# Antibody Fv design against an Actinomycetes formimidoylglutamase

Target, formimidoylglutamase from Actinomycetes (possibly a single domain): MARAEAAEGRELNYAVVGISEPNNTRTLFNTADRLGVKYLLDEDCSAEAVHDFVARFLDSVDVLYLTIDLDVLPASVAPGVSAPAAYGVPLPVISAVCKQVATSGKLMHLDVAELNPEFDIDSRTAKVAARLVNTLLG

Starting Fv, numbered sequentially along each chain: VH: EVQLVESGGGLVQPGGSLRLSCAASGYIRSILGLNWVRQAPGKGLEWVGWINTKNGKPTYAADFKRRFTFSLDTSKSTAYLQMNSLRAEDTAVYYCAKMPLVRFKGYEDYGVWGQGTLVTVSS VL: DIQLTQSPSSLSASVGDRVTITCSASQDVRIYLNWYQQKPGKAPKVLIYFADTLQSGVPSRFSGSGSGTDFTLTISSLQPEDFATYYCQQDHSPPWTFGQGTKVEIK

The two are predicted to dock like this:
Amino acid sequence: MARAEAAEGRELNYAVVGISEPNNTRTLFNTADRLGVKYLLDEDCSAEAVHDFVARFLDSVDVLYLTIDLDVLPASVAPGVSAPAAYGVPLPVISAVCKQVATSGKLMHLDVAELNPEFDIDSRTAKVAARLVNTLLG
Amino acid sequence: EVQLVESGGGLVQPGGSLRLSCAASGYIRSILGLNWVRQAPGKGLEWVGWINTKNGKPTYAADFKRRFTFSLDTSKSTAYLQMNSLRAEDTAVYYCAKMPLVRFKGYEDYGVWGQGTLVTVSS
Amino acid sequence: DIQLTQSPSSLSASVGDRVTITCSASQDVRIYLNWYQQKPGKAPKVLIYFADTLQSGVPSRFSGSGSGTDFTLTISSLQPEDFATYYCQQDHSPPWTFGQGTKVEIK
Repeated sequence: MARAEAAEGRELNYAVVGISEPNNTRTLFNTADRLGVKYLLDEDCSAEAVHDFVARFLDSVDVLYLTIDLDVLPASVAPGVSAPAAYGVPLPVISAVCKQVATSGKLMHLDVAELNPEFDIDSRTAKVAARLVNTLLG
Repeated sequence: EVQLVESGGGLVQPGGSLRLSCAASGYIRSILGLNWVRQAPGKGLEWVGWINTKNGKPTYAADFKRRFTFSLDTSKSTAYLQMNSLRAEDTAVYYCAKMPLVRFKGYEDYGVWGQGTLVTVSS
Repeated sequence: DIQLTQSPSSLSASVGDRVTITCSASQDVRIYLNWYQQKPGKAPKVLIYFADTLQSGVPSRFSGSGSGTDFTLTISSLQPEDFATYYCQQDHSPPWTFGQGTKVEIK
């Protein structure tokens, strides 16, 4: 999943793109709802839905902390993770999120998680991750 | 690897002004944010603020935002700290710094600090 | 503003000792805590970022741990070049803030 957080002196501002309902407990969803965490399920991540979701979140915060969990991507794109997604969010959608974040000028921290080189094939996952990082920082 | 070199420090009278420079040895836009940190003699580190190198937007610690101004000249790969209405308590070594902001397994971000430039405010 | 309190403010230790320095944050900073080493007359150097990620080129005797409000820097076997002042710093919420420093001196 791709996660974003802002640390203002306000309410918790936290958003998740590509969360998997079958892979998460009811308790996790109840906690997210109680804390006001915004999220899109992986099956709901059309390019338009994600763009609008990210745009609204960026407008509500001054600074952004982004975590890209590589297991949000389909296994065919990012095999080098321990728990590959069956569905996943397509790489062009995740790449567009990275471009939106970069253009916003609000990125403060970037963490790229879940890369496991032992499961990777021809460095595909590592190369995808490097490209996403370059989009965010370049 | 980016290297940072501060310059422009010196002796200035109270109420005076001084502009510090931070020259980056690489492409300064490859640094996400450039920090200014100061250290008074015998004291700890104090964050002055930072400038976003992509869009030029500064963020100041509250005590400095009326007297200090950050700017960026990407064509010269240089950031500036303009200090106005200086006071004795502004006496410090001023550093510019890139802090590590990215964690990516198999690829490492770097923290880089300049060597600092001394500003002395004395009547 | 998030206050960081280091403990102890200073310590004396011998080469080979295990040294532990703590940093307590007044608010949750999650994993966005860094550790710096500074020797007299020199600029600080990054040791650890994201609470536990060792900067390239930093000896493996340094390690960091913690999350939330309580963080620890450990030097497993103190070496002569480790006598310095150590600072924690949070970059979770602006303004960034530093701990007051911990001076490590030779016994």

Nothing was measured in a lab; every structure and outcome here was predicted by computer.

## CDR-H3 and the target's hydrophobic surface

Introducing tryptophan in place of heavy-chain Phe104 brought a decline in predicted binding from the starting sequence, which remained the working design. Phenylalanine had nestled against the target's strand residue Val112 and helix residues Ala129, Ala130 and Val133. Tryptophan reached the same residues, so the contacts alone did not explain the decline. Its larger ring may have fitted less comfortably.

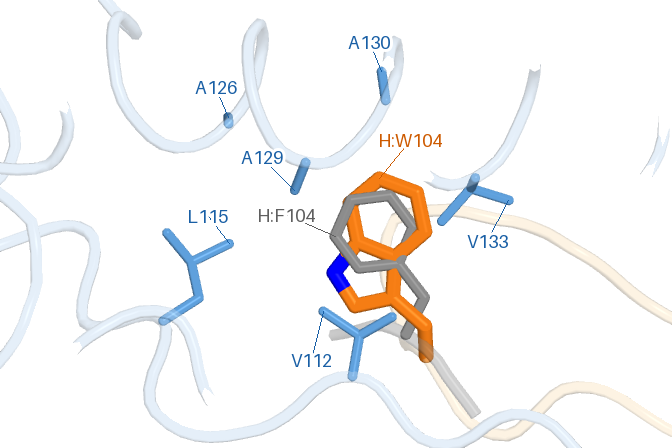
Tryptophan in place of heavy-chain Phe104, with the old side chain gray, the new one orange, and target residues including Val112, Ala129, Ala130 and Val133 blue. Dashes in these pictures mark polar contacts in a single prediction; the discussion ignores those that don't recur across predictions.

Proline in place of heavy-chain Leu101 compromised predicted affinity. Leucine had rested against the target's His109 and shared a backbone hydrogen bond with its Leu110, but the variant could not be placed reliably. Proline lacks an amide hydrogen and restricts the backbone, which probably made it a poor partner for this target strand.

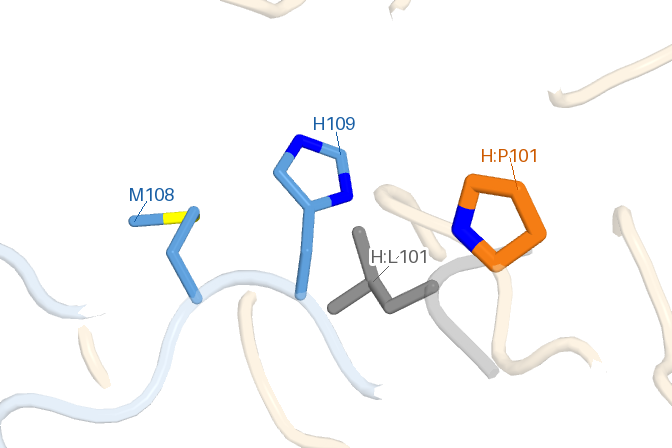
Proline in place of heavy-chain Leu101, beside target Met108 and His109.

When tryptophan was put in place of heavy-chain Val102, modelled binding went down. Valine had touched the target's Leu110 and Leu137. The variant docked differently, with tryptophan against target Tyr14, Leu28, Thr31, Ala32, Leu35 and Val37, suggesting that the original site had no room for so large a ring.

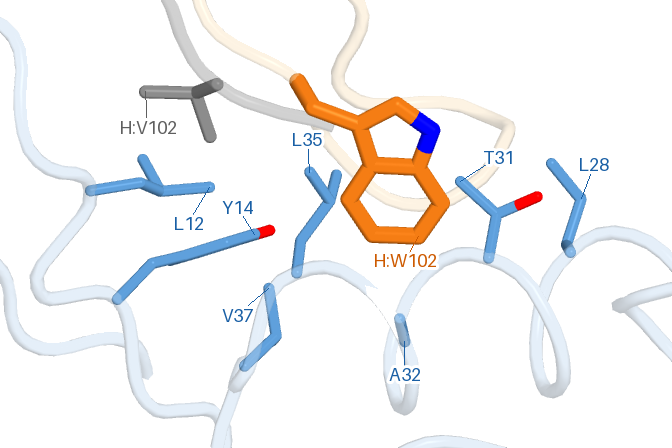
Tryptophan in place of heavy-chain Val102, with the old binder laid onto the new pose, near target Tyr14, Leu28, Thr31, Ala32, Leu35 and Val37.

## CDR-L3 near the target's Tyr65 and His109

With tyrosine in place of light-chain Ser93, predicted binding was about level with the working design, and the replacement was not kept. Serine had only grazed the target's Ala7 and Tyr65. Tyrosine lay against Ala7 and Arg10, but light-chain Arg30 stopped packing against target Glu5, so gain and loss may have cancelled.

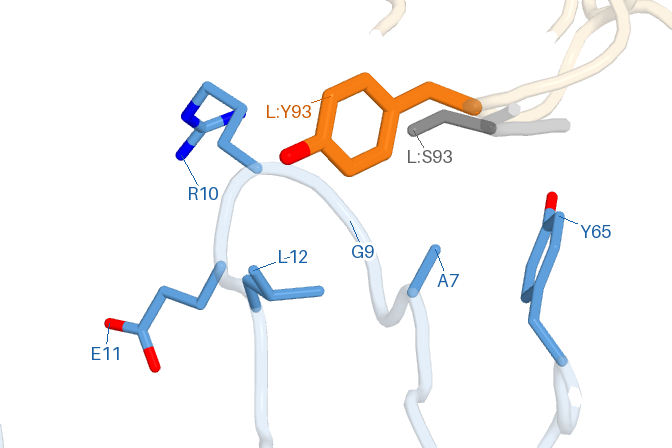
Tyrosine in place of light-chain Ser93, near target Ala7, Arg10 and Tyr65.

Glycine in place of light-chain Asp91 made computed binding neither stronger nor weaker, and was not kept either. Aspartate had packed against the target's His109 and hydrogen-bonded to it through both side chain and backbone. Glycine retained the backbone bond and added another to target Tyr65, which perhaps made up for the missing side chain.

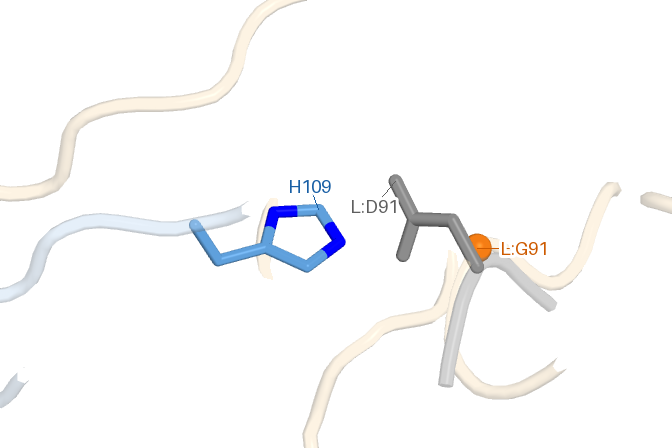
Glycine in place of light-chain Asp91, beside target His109.

Introducing histidine in place of light-chain Asp91 gave an improvement in predicted binding, and this variant became the working design. Like aspartate, histidine packed against and hydrogen-bonded to the target's His109, but its backbone bond went to Tyr65 instead. Light-chain Trp96 gained a hydrogen bond to Tyr65, and light-chain Pro94 reached target Met108. Meanwhile, light-chain Tyr32 and His92 no longer packed against Tyr65, nor light-chain Arg30 against Glu5. Since glycine had also bonded to Tyr65 without benefit, the advantage plausibly came from a ring that could both pack and hydrogen-bond.

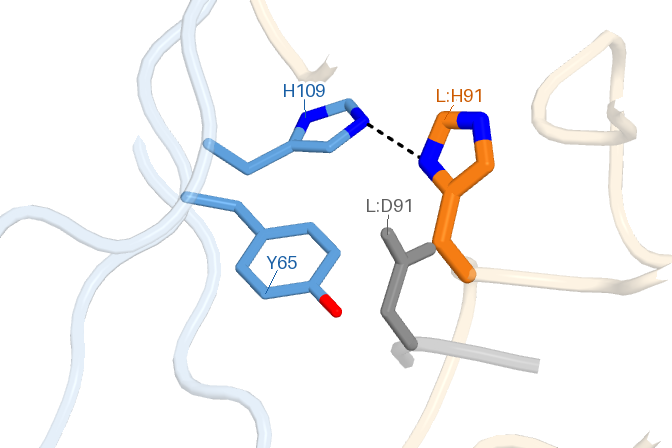
Histidine in place of light-chain Asp91, beside target Tyr65 and His109.

## CDR-H2 and the target's Gly105 loop

Glutamate in place of heavy-chain Asn52 sharply compromised predicted affinity. Asparagine had hydrogen-bonded to the backbone of the target's Gly105. Glutamate merely brushed Asp62, Val63, Gly105 and Lys106, and light-chain Pro94 lost its contact with Met108. A carboxylate cannot donate a hydrogen bond to a backbone carbonyl, and the target's nearby Asp62 may also have repelled it.

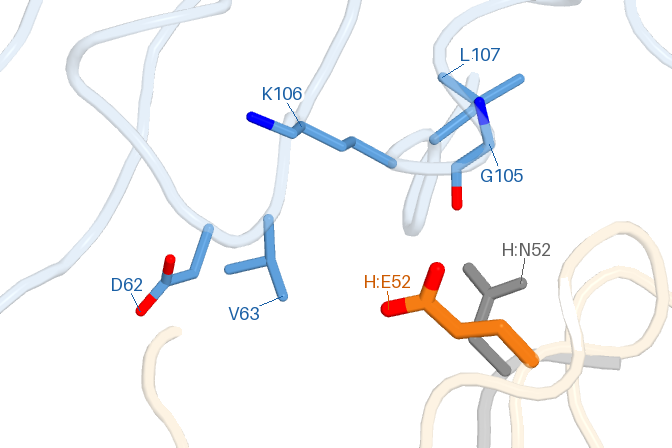
Glutamate in place of heavy-chain Asn52, near target Asp62, Val63, Gly105 and Lys106.

## Along the target strand from His109 to Ala113

When leucine was put in place of heavy-chain Arg103, modelled binding fell steeply. Arginine had made backbone hydrogen bonds with the target's Leu110 and Val112, while its side chain lay against Asp111 and formed a salt bridge with it. No dependable pose emerged for the variant. A branched, nonpolar side chain was presumably a poor neighbour for the aspartate.

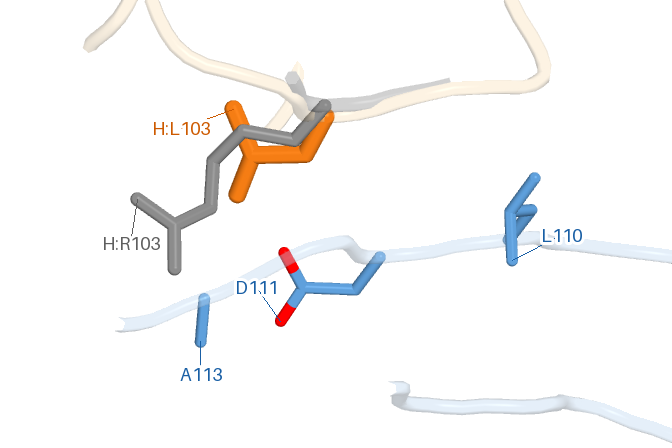
Leucine in place of heavy-chain Arg103, near target Leu110, Asp111 and Ala113.

Glutamine in place of light-chain Phe50 was predicted to bind more loosely than the working design. The phenyl ring had leaned on the target's His109, which glutamine scarcely reached. Heavy-chain Arg103 lost its salt bridge, heavy-chain Leu101 its packing against His109, and heavy-chain Asn55 a hydrogen bond to the Gly105 backbone. New contacts elsewhere, including heavy-chain Phe104 with target Leu115, apparently did not compensate.

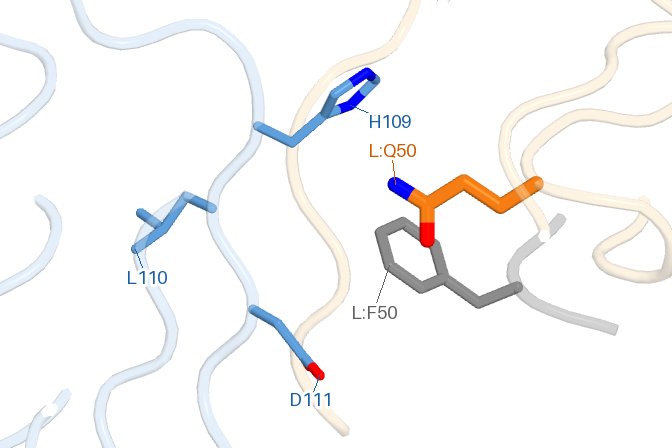
Glutamine in place of light-chain Phe50, near target His109, Leu110 and Asp111.

Lysine in place of heavy-chain Arg103 left expected binding about where it was, and arginine stayed. Lysine preserved the backbone bonds to the target's Leu110 and Val112 and the packing against Asp111, though not the salt bridge. That bridge thus seemed dispensable as long as the side chain remained long and positively charged.

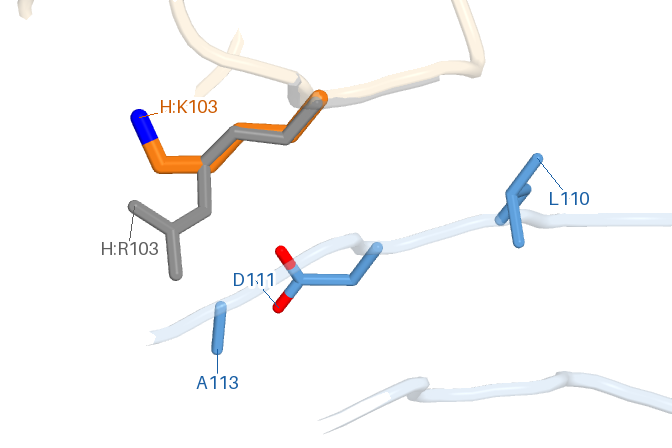
Lysine in place of heavy-chain Arg103, near target Leu110, Asp111 and Ala113.

Introducing serine in place of heavy-chain Arg103 produced a large decline in predicted binding. As with leucine, the complex could not be modelled with confidence. Both residues could in principle have made arginine's backbone bonds, so the pairing with the target strand probably depended on a long, basic side chain beside Asp111.

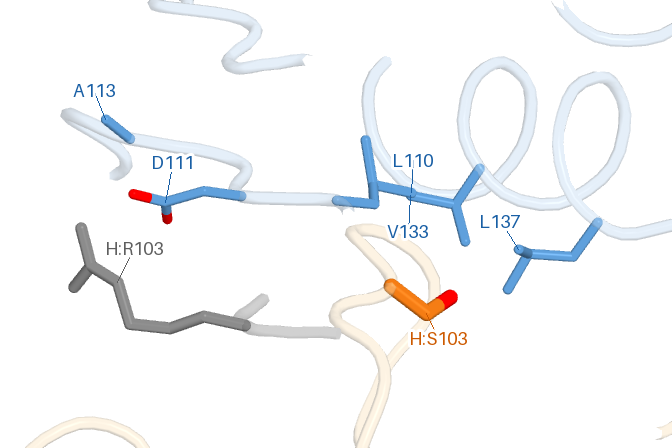
Serine in place of heavy-chain Arg103, with the variant laid onto the earlier design's pose, near target Leu110, Asp111 and Ala113.

Leucine in place of light-chain Phe50 severely reduced computed affinity. Like glutamine, it made little contact with the target's His109. Heavy-chain Asn55 and Lys105 lost hydrogen bonds to the backbone of target Gly105 and Leu115, respectively. Light-chain Pro94 traded target Ala7 for Val63, and light-chain Tyr32 regained Tyr65. The two replacements at this position suggested that a flat aromatic ring mattered more than hydrophobicity alone, though it was unclear why leucine fared so badly.

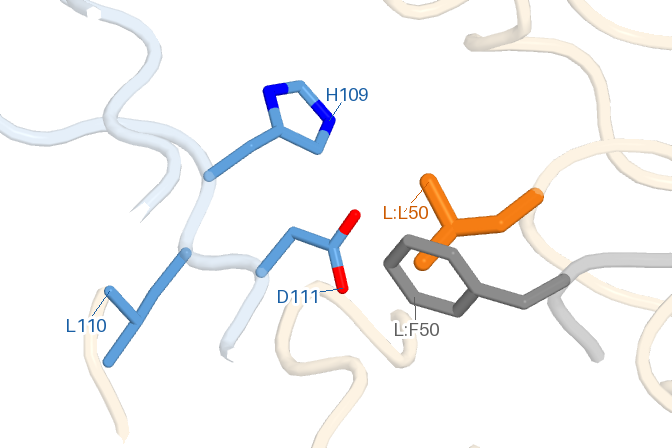
Leucine in place of light-chain Phe50, near target His109, Leu110 and Asp111.

## CDR-L1 and CDR-H1

When serine was put in place of light-chain Tyr32, predicted binding went down. Tyrosine had packed against the target's His109, whereas serine hardly met it, and light-chain His91 lost its own packing there too. The tyrosine ring may have helped hold a cluster of aromatic side chains around His109.

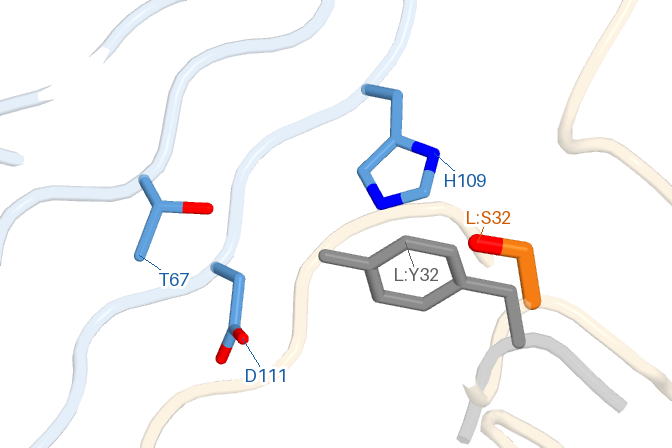
Serine in place of light-chain Tyr32, near target Thr67, His109 and Asp111.

Methionine in place of heavy-chain Leu34 was essentially indistinguishable from the working design in predicted binding, and was not carried forward. Neither residue made consistent contact with the target, which probably explained why exchanging one hydrophobic side chain for another mattered so little.

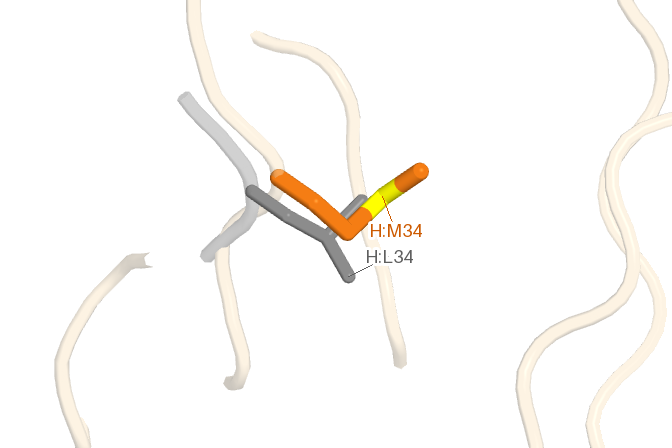
Methionine in place of heavy-chain Leu34, with no target residue close enough to be drawn.

The predicted effect of tyrosine in place of light-chain Ile31 was stronger binding, and the replacement joined the working design. Isoleucine had made no lasting contact with the target. Tyrosine packed against Asp111 and hydrogen-bonded to it, plausibly because it offered both a longer reach and a hydroxyl suited to a carboxylate. Heavy-chain Asn52 also gained contact with target Met108. The improvement came despite light-chain Pro94 leaving Met108, heavy-chain Leu32 leaving Leu107, and heavy-chain Lys54 losing its hydrogen bond to the Leu137 backbone.

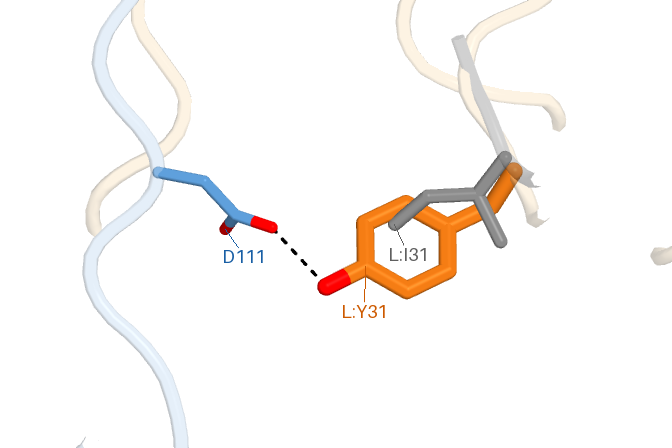
Tyrosine in place of light-chain Ile31, beside target Asp111.

## The interface as a whole

The best design carried two replacements, histidine in place of light-chain Asp91 and tyrosine in place of light-chain Ile31. It was predicted to bind far better than the starting Fv, although confidence in its modelled interface was only moderate.

Final sequence: VH: EVQLVESGGGLVQPGGSLRLSCAASGYIRSILGLNWVRQAPGKGLEWVGWINTKNGKPTYAADFKRRFTFSLDTSKSTAYLQMNSLRAEDTAVYYCAKMPLVRFKGYEDYGVWGQGTLVTVSS VL: DIQLTQSPSSLSASVGDRVTITCSASQDVRYYLNWYQQKPGKAPKVLIYFADTLQSGVPSRFSGSGSGTDFTLTISSLQPEDFATYYCQQHHSPPWTFGQGTKVEIK

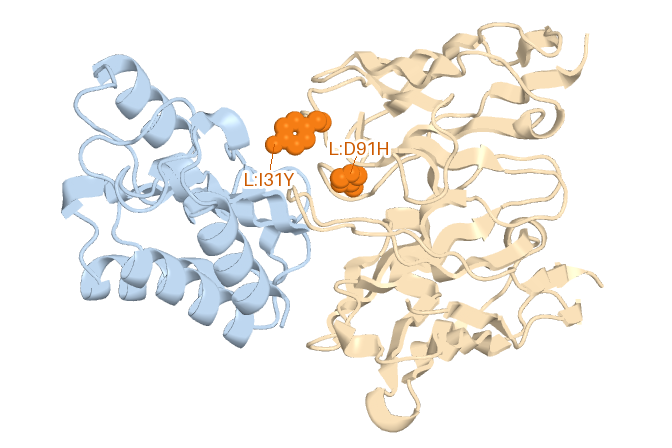
The whole final complex, with the target pale blue, the binder pale orange, and side chains that differ from the start as orange spheres.

The predictions favored a CDR-H3 whose backbone paired with the target strand at Leu110 and Val112. That loop did best with heavy-chain Leu101 rather than proline, a compact Val102, arginine or lysine at 103, and phenylalanine at 104 against the target's Val112 and the neighbouring helix.

Around the target's His109, they favored rings at light-chain positions 32, 50 and 91, supplied by tyrosine, phenylalanine and histidine. Target Asp111 was best served by light-chain Tyr31 as a hydrogen-bond partner, alongside the basic residue at heavy-chain 103. At the target's Gly105 loop, the neutral amide of heavy-chain Asn52 was preferred.

The replacements to avoid, by these predictions, were tryptophan at heavy-chain 102 or 104, proline at 101, leucine or serine at 103, glutamate at 52, and any that removed the ring from light-chain 32 or 50.